The target is ZnuC from Urinicoccus, the ATP-binding protein of a zinc import system. The site is a largely helical surface where an acidic stretch lies beside several leucines and a charged loop. The binder is a nanobody, numbered sequentially along its chain rather than by an antibody scheme.

Target sequence: MTALSIKNLTFSYGDQDLLRDLSMEVQKGDLALLLGENGSGKSTLLKCILGLLPYQGQIKIFDREVTKNMDLSSISYVPQQGDQINLSFPINVLEYVLLGLYQSFNFFKQPSRTNKARALDILEDLGLASLASQPVQTLSGGQRQRVFIAQALVKNPRLLILDEPTVGIDSHHLASFKELLAQLRGDRDLTILMVTHDPDFKNLPDAQVYMLSRGVLSHG

Starting nanobody: QVQLVESGGGSVQAGGSLRLSCAASGNISSVKSFGWFRQGPGKEREGVASIRTGSGDTYYTDSVKGRFTISQDNAKNTIYLQMNSLKPEDTAMYFCAGKDKNSLGRLRPDKYDYWGRGTQVTVSS

This is the structural model for those sequences.
């Protein structure tokens, strides 16, 4: 069963074709890696997949057409780390993870016992339970990335999209991140699309690799 | 410190149903997850289903999805595995297991701290 199907995707801005006749498929439970240098069209492609840009061609997620108003409840997107924390007010780890369950970021309502239990379970899974009361901005880059993944997972998505998830993580900890990806797939009914410019991921076992260069996709 | 005792195993024809029970006793308030595991003839032990005690969240191996249901009854300190539409491939010794801390690897046997003795399930064609 296909989790993501892209057929003949084209997107242009002004006179410049940013994506040119792209096709790819990701099956349920797969890890797909989209490799490309900055400026290759990775961010533009993710915006098309999320229904944020008008495109030509067809994109389906779990056999449903992507539209601007589509239901995103089964999809979680983790943006590149520097774009996520722009709060002047410190938020602790548990509060941040709970935001993944609330539509409006409304702090007036108390979380249900079930929602709090789900958030604590995810934190424990990711080795973050002892940090639950600490402000997110005080964490290391690797710890923050796991918090962002925890927040993305708490609603139990079927598709997880990771945008440059290793930016801000020490190269000595990349093996731990690769193991985390494998365990998340084996522990959940989860399909992962990961976008990166790091070629070291080209050899990740059991991953379907796509190369994006100047808006053109090729298979690795 | 935590004791798990399985029951409800037996023989059944293909297409039939069985309900396994796991009675938990001892310091069970510390247990964060329970799971059912099975070991077929000449095979390694594999995870079947898990349930988290706090959230009630469940997870199943692919071969049993839609056929098996894990549940818990906190009043009786009992974990159940309802097995429907049984197949000969489901023949195995079934084990109840528990762990004190949640972690990734919800169906990995090496992540579980407490184990029952097992109950045999045999499915004939």

All structures and effects on binding described here come from computational prediction, not from laboratory measurement.

At the start, the binder's Lys32 in CDR1 and Arg52 in CDR2 form salt bridges with target Glu124 and Asp125, respectively. In CDR3, Leu104 rests against target Asp125, Gln183, Leu184 and Asp187. Each trial mutates the best design so far, called the reference, and is compared with it.

## Trial 1: R52K+G105Y

Is binding to the target lower or higher after R52K+G105Y?

Prediction: Higher, and this variant becomes the reference.

In CDR2, Lys52 keeps the arginine's contact with target Asp121 and its salt bridge to Asp125. In CDR3, Tyr105 trades the glycine's backbone hydrogen bond to target Asp187 for packing against Gln183 and Gly186, while binder Leu104 now reaches target Leu126. The added packing may outweigh the hydrogen bonds lost here and at binder Asn102 and Ser103, but neither mutation is tested alone.

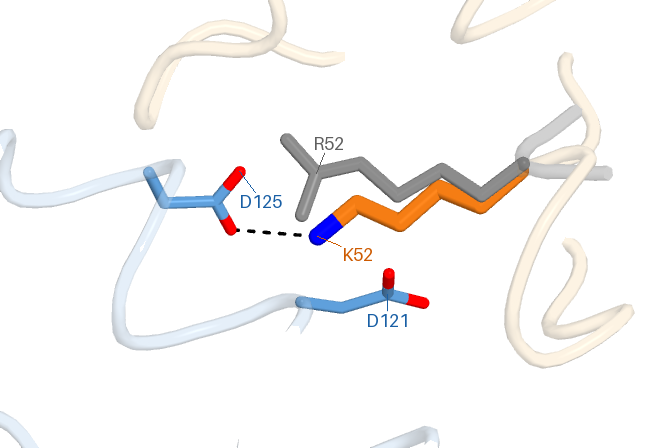
R52K beside target Asp121 and Asp125, with the old side chain in gray, the new one in orange and target residues in blue. The close-ups each come from a single predicted structure, whose polar contacts are dashed; the description keeps to bonds found in a majority of the models.

## Trial 2: D57E+L104V

Is D57E+L104V expected to increase affinity for the target?

Prediction: No; a large decrease is expected, and the reference stays.

In the reference, Asp57 in CDR2 forms a salt bridge with target Arg118, and binder Leu104 nestles among target Asp125, Leu126, Gln183 and Leu184. The variant cannot be placed reliably on the target, so its contacts are unknown. Valine may be too short for that patch, or glutamate too long for the salt bridge.

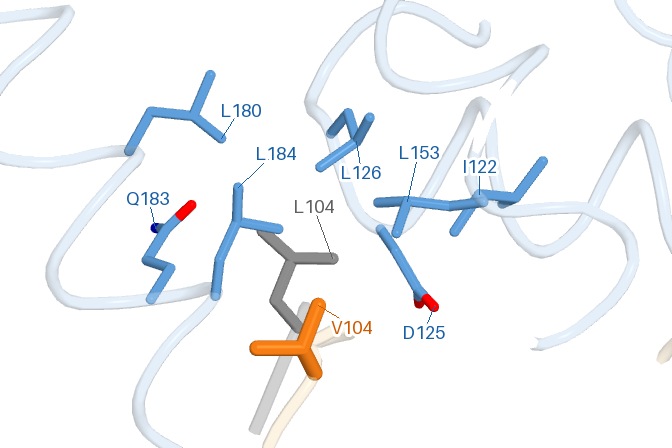
L104V with target residues including Asp125, Leu126, Gln183 and Leu184.

## Trial 3: G54A+N102D

Is G54A+N102D deleterious to binding?

Prediction: Yes, deleterious, so both mutations are dropped.

In CDR2, Gly54 grazes target Ala117 and Asp121, whereas Ala54 makes no lasting contact. In CDR3, Asn102 lies against target Glu124, but Asp102 instead forms a salt bridge with Arg118 and a backbone hydrogen bond with Asp121. The binder shifts: its Lys32 loses target Glu124, and its Lys52 ends up near the like-charged target Arg118. The new salt bridge may come at the expense of better ones.

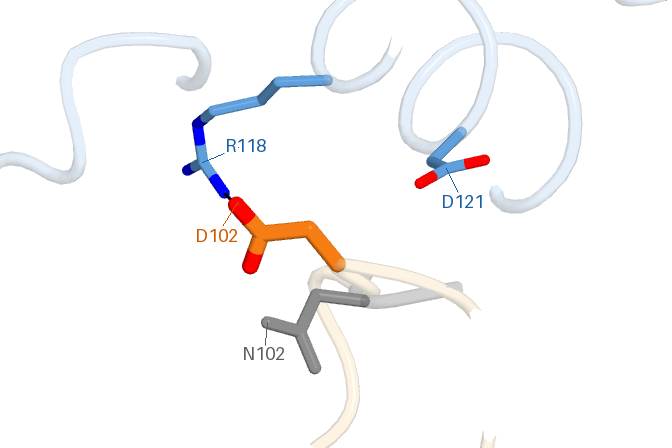
N102D near target Arg118 and Asp121, with the old binder laid onto the new pose.

## Trial 4: L104N

You need a binder at least as good as the reference. Does L104N clear that bar?

Prediction: No, it falls far short and is discarded.

Asparagine is close to leucine in size but polar, and with it no dependable bound arrangement emerges. Because this mutation stands alone, it shows that binder position 104 matters. The likely reason is that target Leu126 and Leu184 suit a hydrophobic partner and offer an amide little in return for shedding its water.

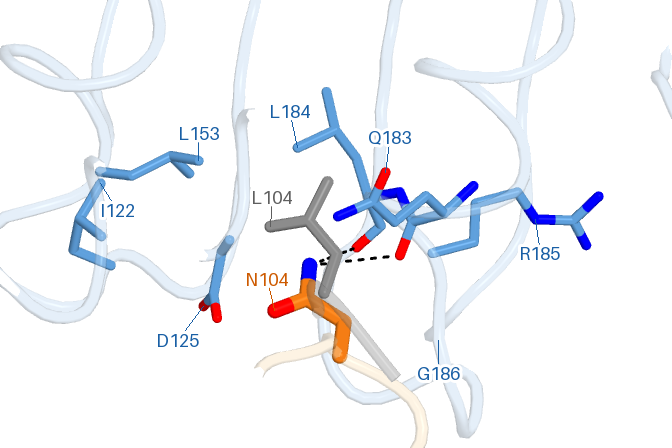
L104N with target residues including Asp125, Leu153, Gln183 and Leu184.

## Trial 5: S103Y+Y105S

Does S103Y+Y105S leave binding lower or higher?

Prediction: Lower, so the reference is unchanged.

At CDR3 position 103, tyrosine only brushes target Asp125, as serine does. Binder Ser105 keeps the contact with target Gly186 but loses Gln183, while binder Arg106 gains a salt bridge to target Asp125. The aromatic ring seems more useful at 105, where it has a surface to lie on, although either mutation could cause the drop.

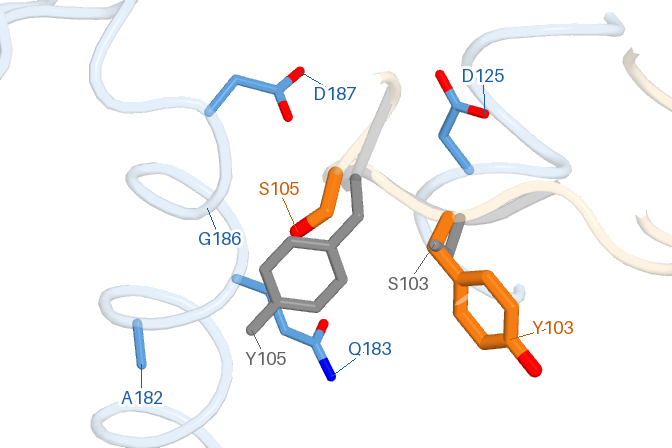
S103Y+Y105S near target Asp125, Gln183 and Gly186.

## Trial 6: K32A+S55Y

Should K32A+S55Y raise affinity?

Prediction: No; a decrease is expected, and the pair is set aside.

Ala32 in CDR1 gives up the lysine's packing and salt bridge with target Glu124. In CDR2, Tyr55 still touches target Ala117 and Arg118 and hydrogen-bonds to Asp121, though the serine's backbone hydrogen bond is gone. New polar contacts from binder Lys52, Asn102 and Ser103 do not compensate. Losing a positive charge opposite an acidic helix is a plausible cause, but the tyrosine's bulk may contribute.

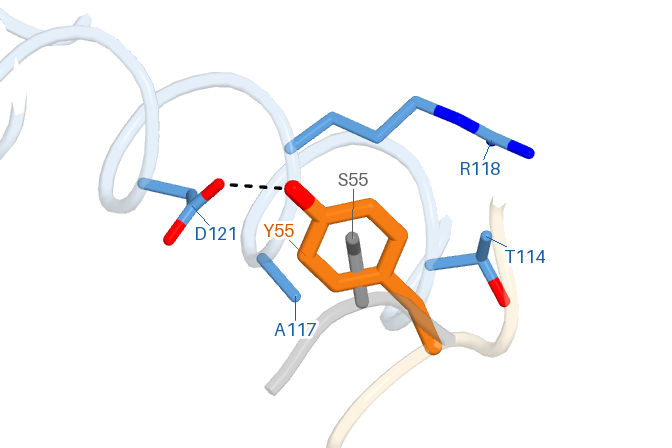
S55Y beside target Thr114, Ala117, Arg118 and Asp121.

## Trial 7: K32R+S55G

Does K32R+S55G harm binding?

Prediction: Yes, severely, and the reference stands.

The mutations replace binder Lys32, the partner of target Glu124, and binder Ser55, which hydrogen-bonds to target Asp121. Arginine keeps the charge but changes the reach, and glycine may loosen CDR2. With no trustworthy model of the complex, contacts cannot explain so large a loss.

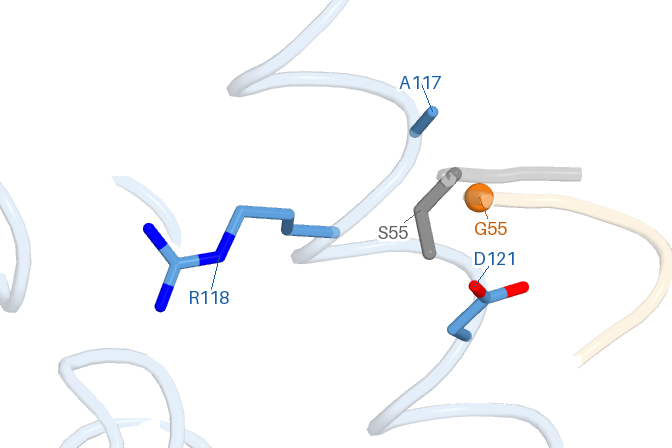
S55G beside target Ala117, Arg118 and Asp121.

## Trial 8: L107F

Is the L107F variant at least as good a binder as the reference?

Prediction: Yes, it surpasses the reference and replaces it.

Leu107 in CDR3 hardly reaches target Asp187, whereas Phe107 packs against it and makes a backbone hydrogen bond with it. Binder Lys65 also gains a salt bridge to target Asp189, and binder Leu104 a backbone hydrogen bond to target Arg188. The larger, flat ring probably helps seat the binder along this target loop.

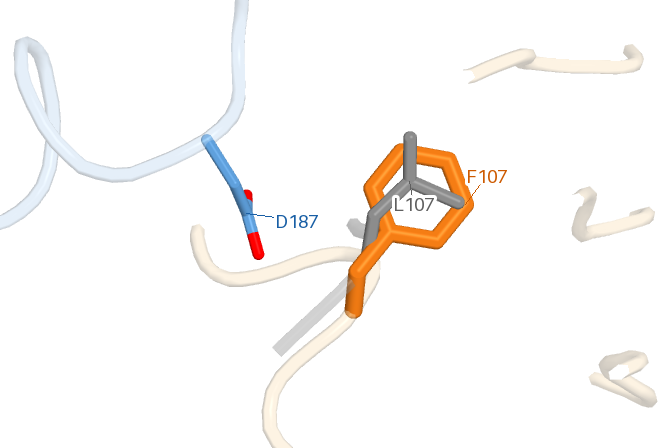
L107F beside target Asp187.

## Trial 9: G54R+D110G

Is binding lower or higher with G54R+D110G?

Prediction: Higher, and both mutations enter the reference.

Where Gly54 in CDR2 makes only glancing contact, Arg54 lies along target Ala117, Leu120 and Asp121 and forms salt bridges with Asp121 and Glu124. Binder Asn102 adds a hydrogen bond to target Glu124. CDR3 position 110 has no stable contact before or after. A long, positive side chain on the acidic helix is the likelier source of the gain, though an indirect effect of D110G cannot be excluded.

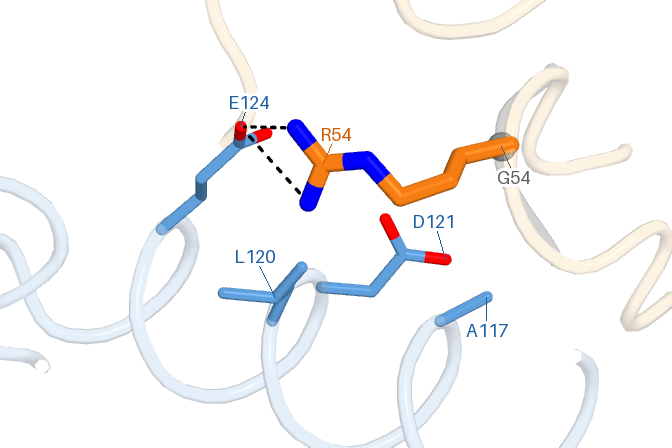
G54R with target Ala117, Leu120, Asp121 and Glu124.

## Trial 10: S55A

Is S55A expected to strengthen binding?

Prediction: No; essentially no change is expected, and Ser55 stays.

Ala55 in CDR2 loses the hydroxyl's hydrogen bond to target Asp121 but keeps the backbone hydrogen bond and the packing against target Ala117 and Arg118. The hydroxyl therefore looks dispensable, perhaps because a surface hydrogen bond merely replaces one with water.

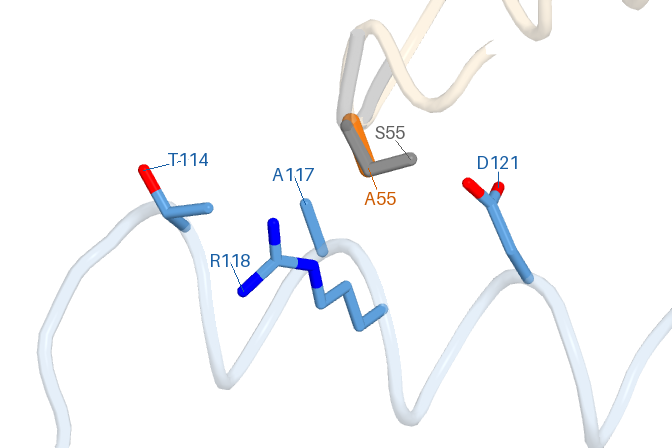
S55A beside target Thr114, Ala117, Arg118 and Asp121.

## Trial 11: S55D+S103H

Is S55D+S103H deleterious to binding?

Prediction: Yes, strongly deleterious, so neither mutation is kept.

The variant has no convincing placement, leaving only the old contacts as a guide. Binder Ser55 hydrogen-bonds to target Asp121, so an aspartate there would probably be repelled. Binder Ser103 only skims target Asp125, but a bulkier histidine could also disturb CDR3.

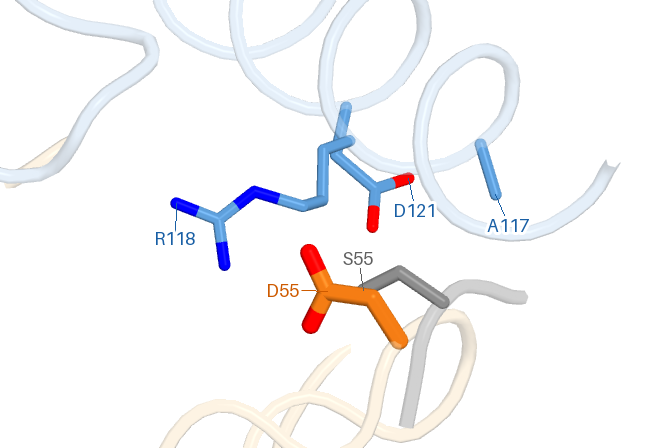
S55D beside target Ala117, Arg118 and Asp121.

## Trial 12: Y59E+R106E

If the bar is binding as well as the reference, does Y59E+R106E clear it?

Prediction: No, it misses by a wide margin and is dropped.

In the reference, Tyr59 in CDR2 lightly touches target Asn156. Arg106 in CDR3 hydrogen-bonds to target Asn156, makes a backbone hydrogen bond with Asp187 and lies against Arg188 despite their like charges. The variant's position is too uncertain to read contacts from. Adding acids near target Asp125, Asp187 and Asp189 plausibly costs more than any attraction to Arg188 returns.

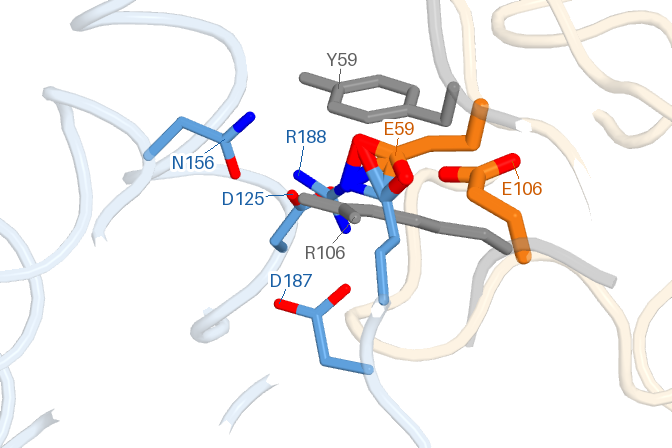
Y59E+R106E with target Asp125, Asn156, Asp187 and Arg188.

## Trial 13: R108L

Is binding lower or higher after R108L?

Prediction: Neither; it is essentially the same, and Arg108 remains.

Arg108 in CDR3 just grazes target Asp187, and Leu108 has no consistent contact. Even next to an acidic target residue, a positive charge seems to add little from the fringe of the interface.

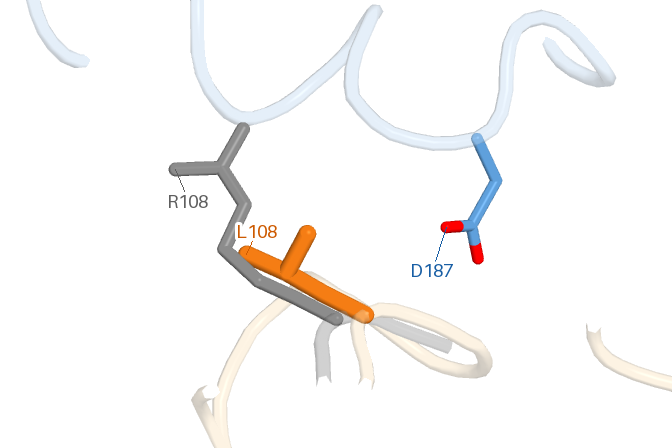
R108L near target Asp187.

## Trial 14: R54Y+R106I

Would you expect R54Y+R106I to increase affinity?

Prediction: No; a large decrease is expected, so both arginines stay.

Binder Tyr54 still covers target Ala117 and Leu120 but loses the salt bridges to Asp121 and Glu124. Binder Ile106 keeps the backbone hydrogen bond with target Asp187 but lets go of Asn156 and Arg188. Binder Leu104 also loses its backbone hydrogen bonds with target Asp125 and Arg188. Bulk apparently cannot replace these polar contacts, though each mutation's share is unknown.

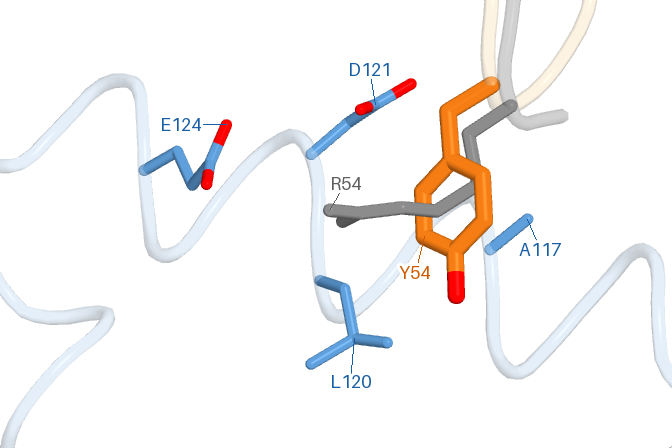
R54Y with target Ala117, Leu120, Asp121 and Glu124.

## Trial 15: L104M+F107Y

Is L104M+F107Y harmful to binding?

Prediction: No, it is about neutral, and the reference is retained.

Binder Met104 occupies the leucine's patch and reaches target Leu153, but lacks the backbone hydrogen bonds to Asp125 and Arg188. Binder Tyr107 keeps the contacts with target Asp187 and hydrogen-bonds to Asp189, which loses its salt bridge with binder Lys65. Binder Arg106 exchanges its bond to target Asn156 for a salt bridge to Asp125. With hydrophobic and aromatic character preserved, gains and losses appear to balance.

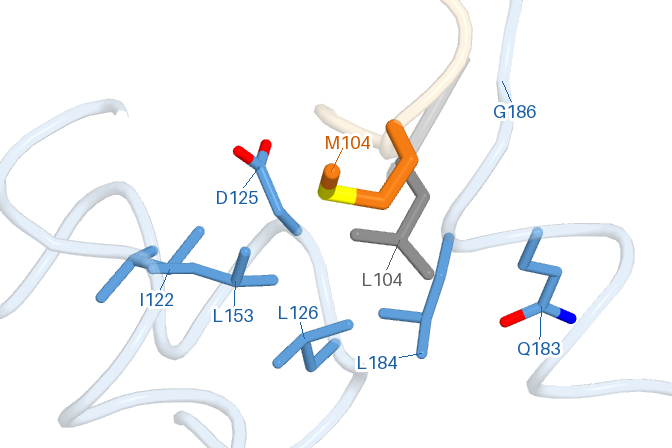
L104M with target residues including Leu126, Leu153, Gln183 and Leu184.

## Trial 16: L104D

Does L104D give a binder that at least matches the reference?

Prediction: No, it falls far short, and Leu104 is kept.

Binder Asp104 gains a salt bridge with target Arg188, but it loses contact with target Leu126 and Leu184, gives up the leucine's backbone hydrogen bonds and sits near the like-charged target Asp125. As with asparagine, a polar group seems a poor substitute for hydrophobic packing here.

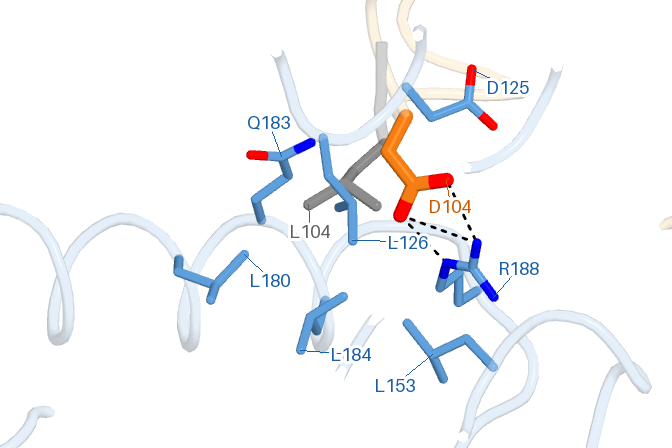
L104D with target residues including Asp125, Leu126, Leu184 and Arg188.

## The final design

The best design is the reference set in trial 9, carrying R52K+G54R+G105Y+L107F+D110G. It is predicted to bind far better than the starting nanobody.

Final sequence: QVQLVESGGGSVQAGGSLRLSCAASGNISSVKSFGWFRQGPGKEREGVASIKTRSGDTYYTDSVKGRFTISQDNAKNTIYLQMNSLKPEDTAMYFCAGKDKNSLYRFRPGKYDYWGRGTQVTVSS

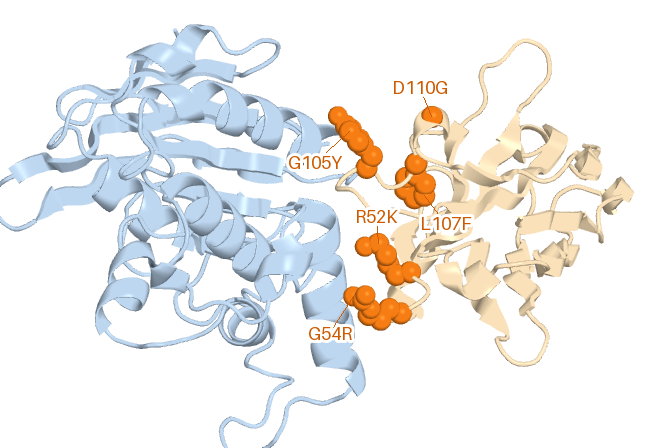
The whole final complex, with the target in pale blue, the binder in pale orange and side chains that differ from the start as orange spheres.

## What this target wants

The predictions favor a long hydrophobic side chain at binder position 104, against target Leu126 and Leu184. Leucine serves, and methionine is tolerated alongside F107Y. Nearby they favor aromatic rings: binder Phe107 on target Asp187 and, less certainly because it is never tested alone, binder Tyr105 on target Gln183 and Gly186.

Opposite target Asp121, Glu124 and Asp125, they favor positive side chains, supplied by binder Lys32, Lys52 and Arg54. Binder Arg106 also appears worth keeping beside target Asn156 and Asp187, although the evidence for all these charges comes from paired mutations. Binder position 55 does about equally well with serine or alanine, and position 108 with arginine or leucine.

The clearest thing to avoid is asparagine or aspartate at binder position 104. Paired mutations also caution against valine there, against new acids at binder positions 55, 59, 102 and 106, and against stripping positive charge from the side that faces the acidic helix.